The target is the MABP domain-containing protein of Virgisporangium aurantiacum.

Target sequence: MESSLIPSAGWETTMTAVSDIMILDPSSTPYVYPPDPRYTRIAVDLNQGAGGKYIFAAYLRDEGTPIRGLFVSVQSDAEPHVPPGFTVLNVDLNQGAGGSYVYLCYTRDTDAGDPVNDLTVVAGDNEDPPLPDGWKLVPGDLNAGAGGAYVYFIYR

Starting minibinder sequence: QSLRRRIKKAAEQLFYEGALKAEDGRDAAKIYRLYNAVANDRSSSDEELLRKFEAVNRAVAAL

Predicted starting complex, target first:
Amino acid sequence: MESSLIPSAGWETTMTAVSDIMILDPSSTPYVYPPDPRYTRIAVDLNQGAGGKYIFAAYLRDEGTPIRGLFVSVQSDAEPHVPPGFTVLNVDLNQGAGGSYVYLCYTRDTDAGDPVNDLTVVAGDNEDPPLPDGWKLVPGDLNAGAGGAYVYFIYR
Amino acid sequence: QSLRRRIKKAAEQLFYEGALKAEDGRDAAKIYRLYNAVANDRSSSDEELLRKFEAVNRAVAAL
């Protein structure tokens, strides 16, 4: 019997795909937590080393078409430039550091790959961080140009 | 070591610049898939990594 409607103990370990990502930017909203409780906040400040504001990412599971590709765009221009079929989260993740604008971009196109099933952020002193088994790196240090820690999205 | 890092940086540049020239999202997604195979390859030989890189290069060239 396969049923996800009345689950038993142990059944909650089945991972479901990430279907949406949002950025919690206090310049746009007073919230440091998602206003929609279906989103899970990633509890790592994306704007480390820059003065002032905390920026967080949050993601939704299930409720839509899976995200299948992620990349970080690093630009000298404030206007985001992304490939066709990709969506940019139009919040500069490198606010206050000067220089480059850093955006998270994603696609739901099935040609991009397998669904993203989990998303988080790691920060540390290693440009090429060790990753937990099964996790993949999104290249693009979110703390670029600020010195100090390297901050990356990782997914599986 | 530094060769693998250079290959990955080159693939990233090929993806970004190449995919911006794609006519539709399916082409961009296919290039992304090939690039991601390079970017997240932590275990193959340098030769295998180079073959994956050449796949990115061919996909961009075919646009």

All structures and binding outcomes here are computed predictions, not measurements.

## Trial 1: L14V + A55E

With L14V + A55E, predicted binding goes up, and this design becomes the incumbent, the best so far and the basis for further edits. Neither binder position, 14 in helix 1 or 55 in helix 3, holds a steady target contact before or after, so contacts do not explain the gain.

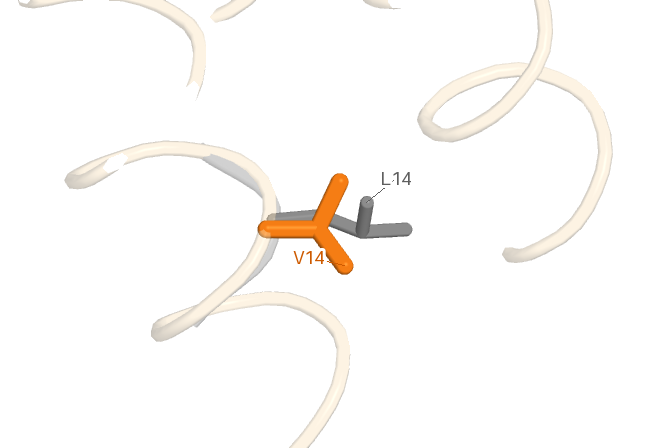
L14V, with the old side chain gray and the new one orange; target residues, blue in other close-ups, are too distant to appear. Here and below, any dashes link polar atoms that lie close in one sampled model; some don't hold up in repeat predictions, and the text doesn't count them.

## Trial 2: A10E + F15M

Modeling suggests that A10E + F15M raises affinity, and both edits are kept. In helix 1, Met15 replaces a rigid ring with a flexible hydrophobic chain that still rests on target Phe71, while position 10 makes no lasting contact. Binder Glu12 gains target Pro139, and binder Tyr16 shifts from target His81 to Ser73 and the Val74 backbone. The helix may sit better, though neither edit can be credited alone.

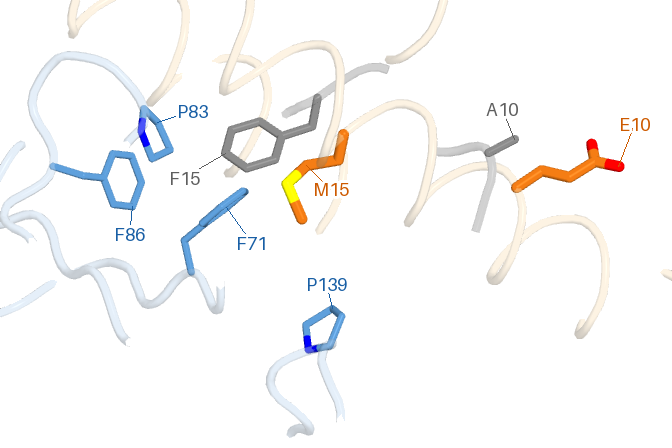
F15M and A10E, with target Phe71, Pro83, Phe86 and Pro139.

## Trial 3: Y16F + K21G

The Y16F + K21G variant is expected to bind more strongly than the incumbent, and replaces it. Lacking a hydroxyl, binder Phe16 loses the hydrogen bond to target Val74 but stays against Phe71 and Ser73, so that bond seems dispensable. Position 21 has no steady partner. Binder Arg5 switches its salt bridge from target Asp128 to Glu127, while binder Lys8 and Met15 pick up target Asp128 and Pro139, respectively.

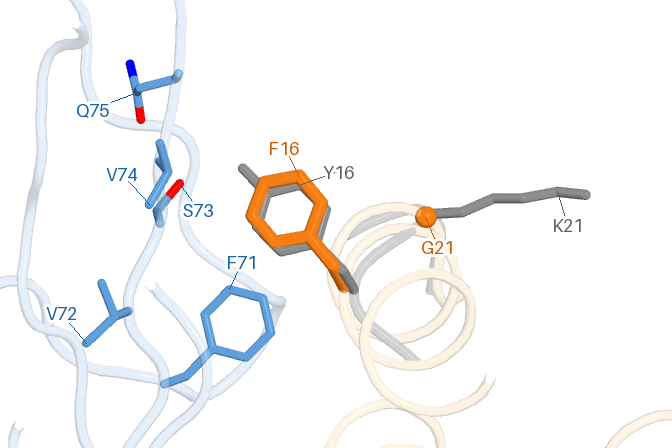
Y16F and K21G, with target Phe71, Ser73 and Val74.

## Trial 4: N40Y + R42W

N40Y + R42W appears to impair predicted binding severely, and is discarded. In helix 2, binder Tyr40 keeps asparagine's contact with target Lys136 and its hydrogen bond to the Leu137 backbone. In the following loop, Trp42 loses arginine's contact with target Leu131. This edge of the site may accommodate large rings poorly.

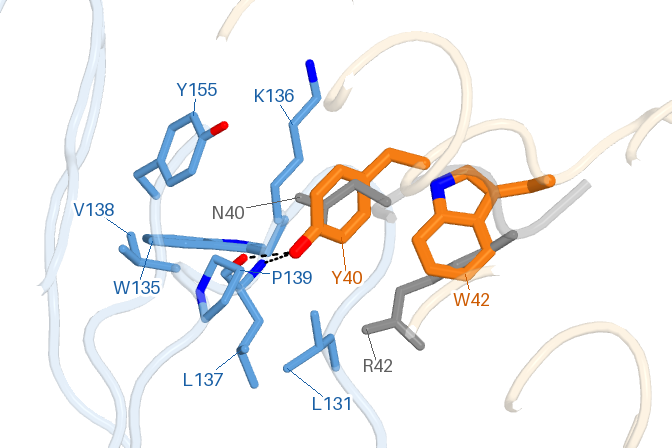
N40Y and R42W, with target Leu131, Lys136 and Leu137.

## Trial 5: R5M + R33Q

With R5M + R33Q, predicted binding stays about level, and the incumbent stands. Binder Met5 trades the salt bridge with target Glu127 for contact with Asp128. Where binder Arg33 spans target Asp111, Ala112 and Gly113, glutamine reaches only Ala112. Binder Arg4 and Arg42 replace Lys8 in pairing with target Asp128, which suggests that these charge pairs can substitute for one another.

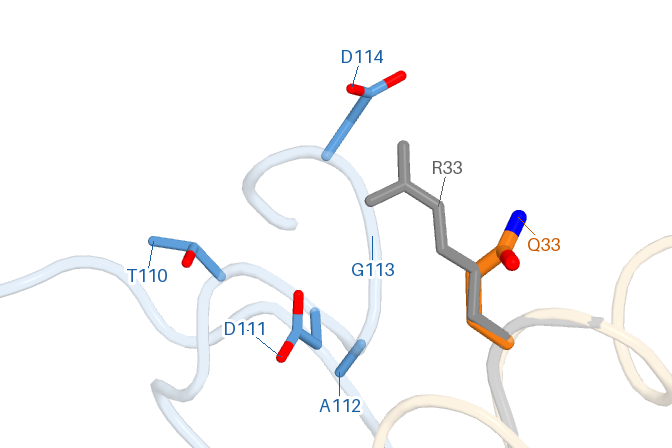
R33Q, with target Asp111, Ala112 and Gly113.

## Trial 6: A28V + R33W

Modeling suggests a large loss of affinity upon A28V + R33W, so neither edit is kept. Binder Val28 retains target Pro84 and adds Phe86, while binder Trp33 retains only target Ala112. Glutamine loses the same contacts without evident cost, so the likelier problem is bulk, from the indole or from a branched valine in alanine's place.

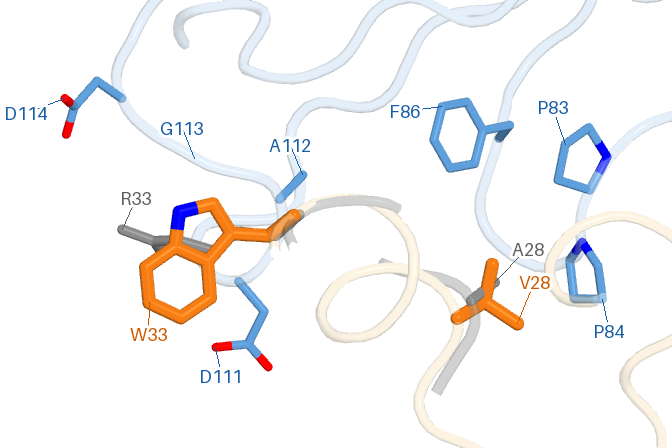
R33W and A28V, with target Pro84, Phe86 and Ala112.

## Trial 7: D24S + R26K

The D24S + R26K variant is expected to bind far more weakly than the incumbent. Binder loop position 24 only grazes target Pro84 either way. Binder Lys26 forms new salt bridges with target Asp109 and Asp111, but binder Glu12 and Met15 both leave target Pro139. Exposed salt bridges compete with water and may not repay lost packing.

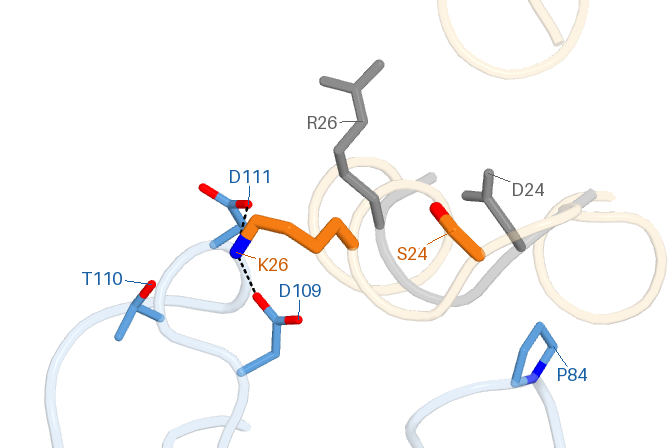
R26K and D24S, with target Pro84, Asp109 and Asp111.

## Trial 8: E12Q + D24N

E12Q + D24N appears to weaken modelled binding greatly. Binder Gln12 adds contact with target Phe71 and hydrogen bonds to the Val72 and Pro139 backbones, although binder Met15 and Ala19 lose target Pro139 and Phe71, respectively. Binder Asn24 remains marginal to the interface. This trial and the previous one both remove Asp24, whose charge may support the binder's own structure, but neither isolates it.

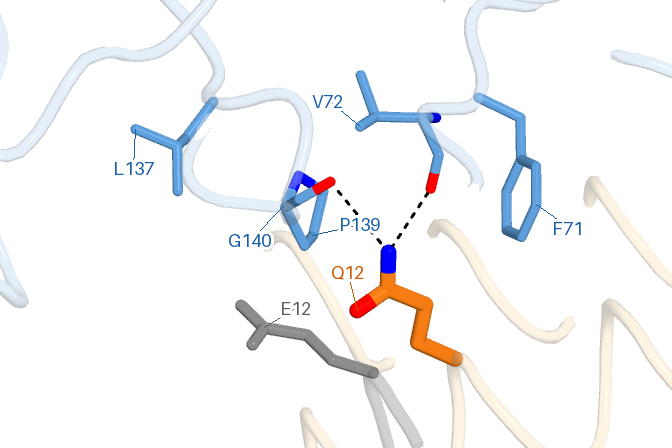
E12Q, with target Phe71, Val72 and Pro139.

## Trial 9: F16I + K30R

With F16I + K30R, predicted binding falls sharply. Binder Ile16 reaches target Phe71 but not Ser73, binder Arg30 largely releases target Asp111, and helix 1 loses its hold on target Pro139. A short, branched side chain probably cannot cover the target strand as a flat ring does.

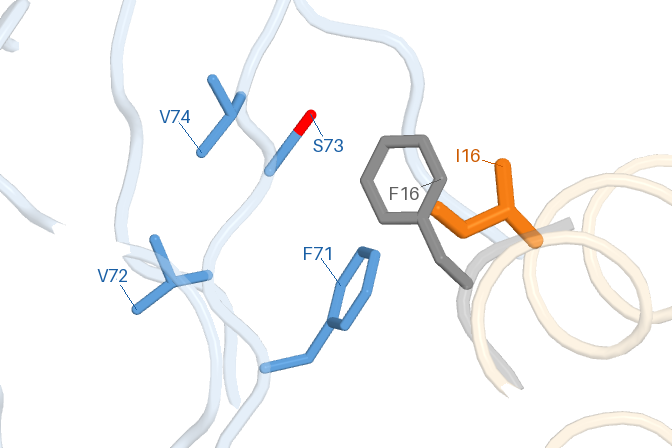
F16I, with target Phe71 and Ser73.

## Trial 10: E12V + L20Y

Modeling suggests that the binder loses affinity upon E12V + L20Y. Its Leu20 links target Phe71 to the loop of His81, Val82 and Pro83. Tyrosine keeps the loop and hydrogen bonds to the Val82 backbone, but gives up Phe71, as does binder Ala19. Binder Val12 gains that ring, apparently without making up the difference.

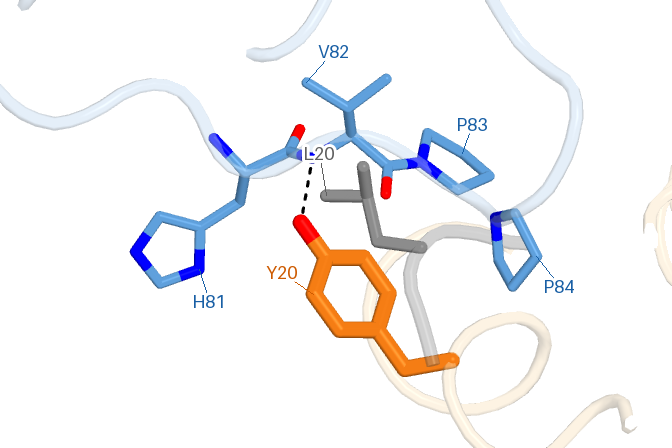
L20Y, with the old binder laid onto the new pose beside target His81, Val82 and Pro83.

## Trial 11: L20F + R33F

The L20F + R33F variant is predicted to bind more weakly than the incumbent. Binder Phe20 keeps all of leucine's partners, but nearby Phe16 moves from target Ser73 to Pro139, perhaps through crowding. Binder Phe33 loses target Asp111, an acidic neighbor better matched to arginine. Either edit could be responsible.

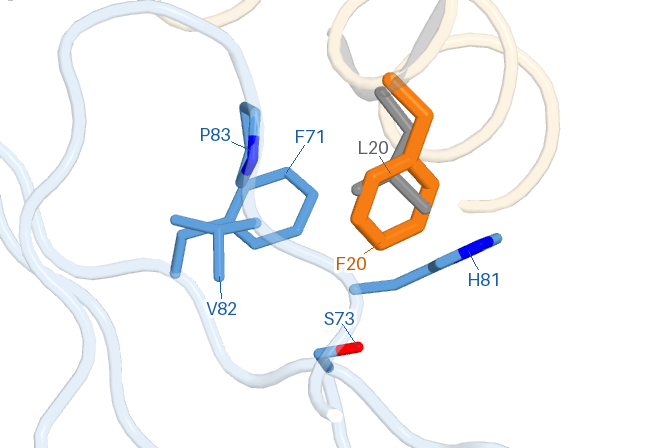
L20F, with target Phe71, Ser73, His81 and Pro83.

## Trial 12: A28M + N40T

A28M + N40T appears to reduce computed binding steeply. Binder Met28 adds bulk but finds no partner beyond target Pro84. Binder Thr40 still meets target Lys136 but loses the hydrogen bond to the Leu137 backbone, plausibly because its hydroxyl has less reach than an amide. Both positions have now been changed twice, always in pairs that fare poorly.

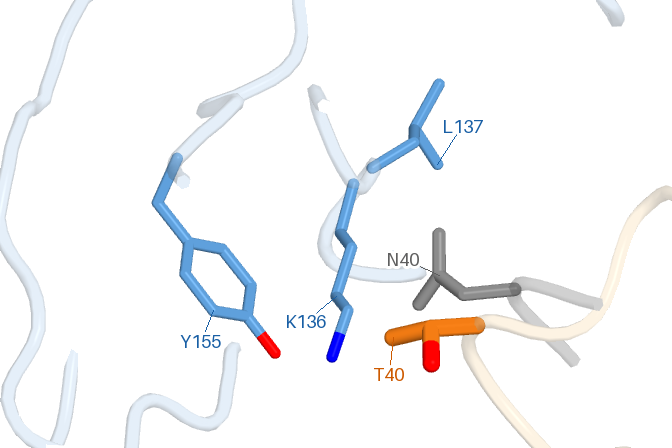
N40T, with target Lys136, Leu137 and Tyr155.

## Trial 13: K30T + Y32W

With K30T + Y32W, predicted binding holds roughly steady, and the incumbent remains. Like tyrosine, binder Trp32 lies against target Gly69, Leu70, Phe86 and Ala112 and hydrogen bonds to the Leu70 backbone; it also reaches target Tyr155. Both side chains combine a ring with a hydrogen bond donor, which may explain the tolerance. Binder Thr30 nearly loses target Asp111, suggesting that this contact matters little.

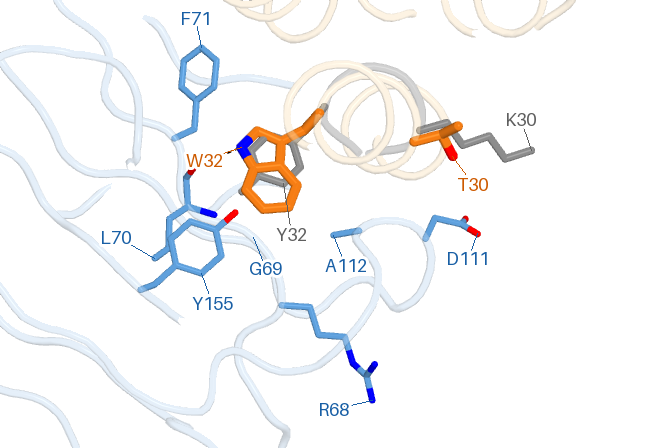
Y32W and K30T, with target Gly69, Leu70, Asp111 and Tyr155.

## Trial 14: K9H + A19V

Modeling suggests that K9H + A19V lowers affinity. Binder His9 loses lysine's faint contact with target Glu127, and binder Val19 meets the same target residues as alanine, Phe71 and Pro83. Helix 1 also loses its salt bridges to target Glu127 and Asp128. Valine may nudge the helix outward, or the reduced positive charge may suit that acidic patch less.

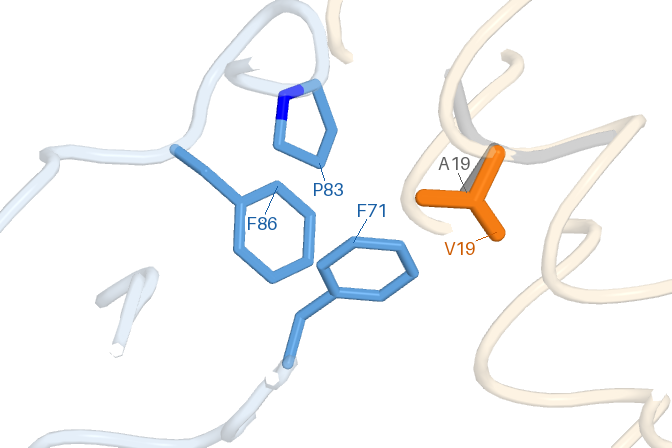
A19V, with target Phe71, Pro83 and Phe86.

## Trial 15: E12M + L20Y

The E12M + L20Y variant is expected to bind much more weakly than the incumbent. Binder Met12 simply preserves contact with target Pro139, whereas binder Tyr20 loses target Phe71 and Pro83. Every design tried with an aromatic residue at 20 falls behind, which points to leucine as the better fit, though each carries a second edit.

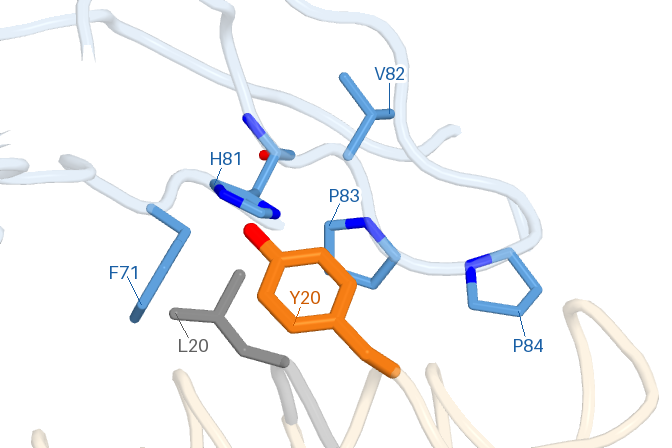
L20Y, with target Phe71, His81, Val82 and Pro83.

## Trial 16: K30N + Y32T

K30N + Y32T appears to impair predicted binding heavily. Binder Thr32 only brushes target Leu70 and Phe86 and makes no backbone hydrogen bond. Binder Asn30 loosens contact with target Asp111, but a similar loss is tolerated in trial 13, so removing the tyrosine is the likelier cause.

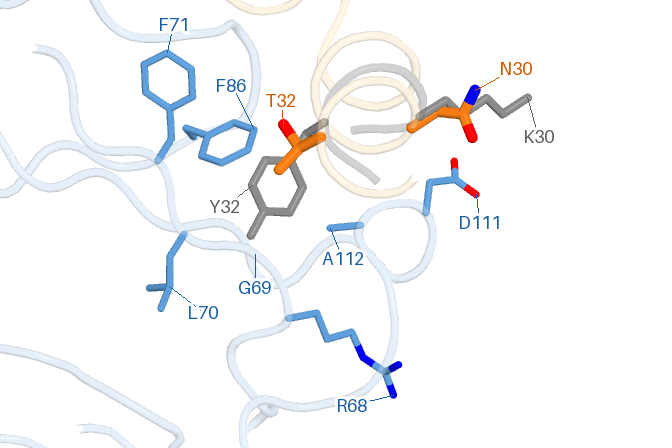
Y32T and K30N, with target Leu70, Phe86 and Asp111.

## Trial 17: A22Y + Y32F

With A22Y + Y32F, predicted binding drops far below the incumbent's. Binder Phe32 keeps the ring's contacts and adds target Phe71, but cannot hydrogen bond to Leu70. In the binder's loop, Tyr22 settles on target Pro84, while binder Leu20 loses target Phe71, Val82 and Pro83. A need for a donor at 32 fits the tryptophan and threonine results, but displacement by Tyr22 could also explain this loss.

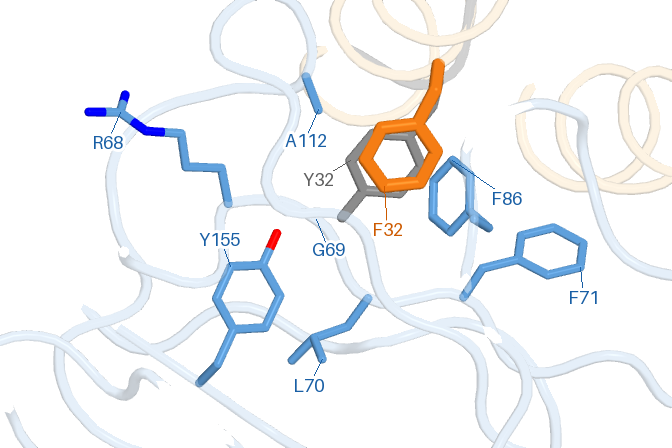
Y32F, with target Gly69, Leu70, Phe71 and Phe86.

## The resulting design

The best design is that of trial 3, carrying A10E + L14V + F15M + Y16F + K21G + A55E. It is predicted to bind far better than the start, with a confidently modelled interface.

Final sequence: QSLRRRIKKEAEQVMFEGALGAEDGRDAAKIYRLYNAVANDRSSSDEELLRKFEEVNRAVAAL

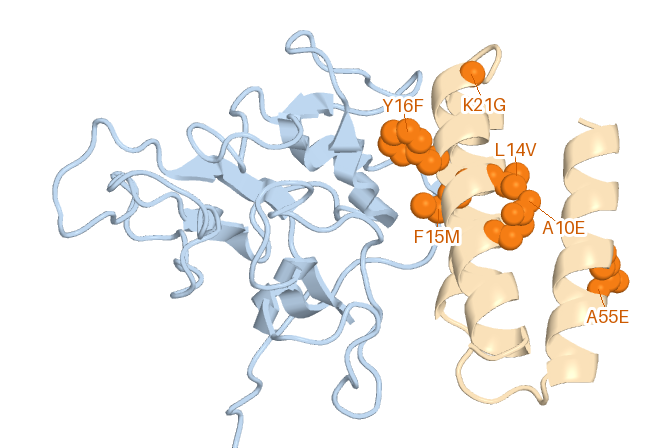
The final complex, with the target pale blue, the binder pale orange and side chains that differ from the start as orange spheres.

On binder helix 1, the predictions favor a closely sized hydrophobic face around target Phe71: flexible Met15, aromatic Phe16, small Ala19 and aliphatic Leu20, the last two also meeting target Pro83. Basic residues at binder positions 5 and 8 complement target Glu127 and Asp128, although the exact pairing seems adjustable.

On helix 2, they favor a ring with a hydrogen bond donor at 32, tyrosine or tryptophan, directed at the target's Leu70 backbone. Binder Ala28 and Ala29 sit close to the target, and the amides of Asn36 and Asn40 bond to target Tyr155 and the Leu137 backbone, respectively, though 29 and 36 are untested. Binder positions 30 and 33 accept threonine and glutamine.

Within the limits of paired edits, the predictions argue against enlarging binder positions 19, 22 or 28, placing rings at 20, 33, 40 or 42, replacing Glu12 or Asp24, and removing the ring at 16 or the donor at 32. They favor preserving the fit of both helices over adding an isolated salt bridge or hydrogen bond.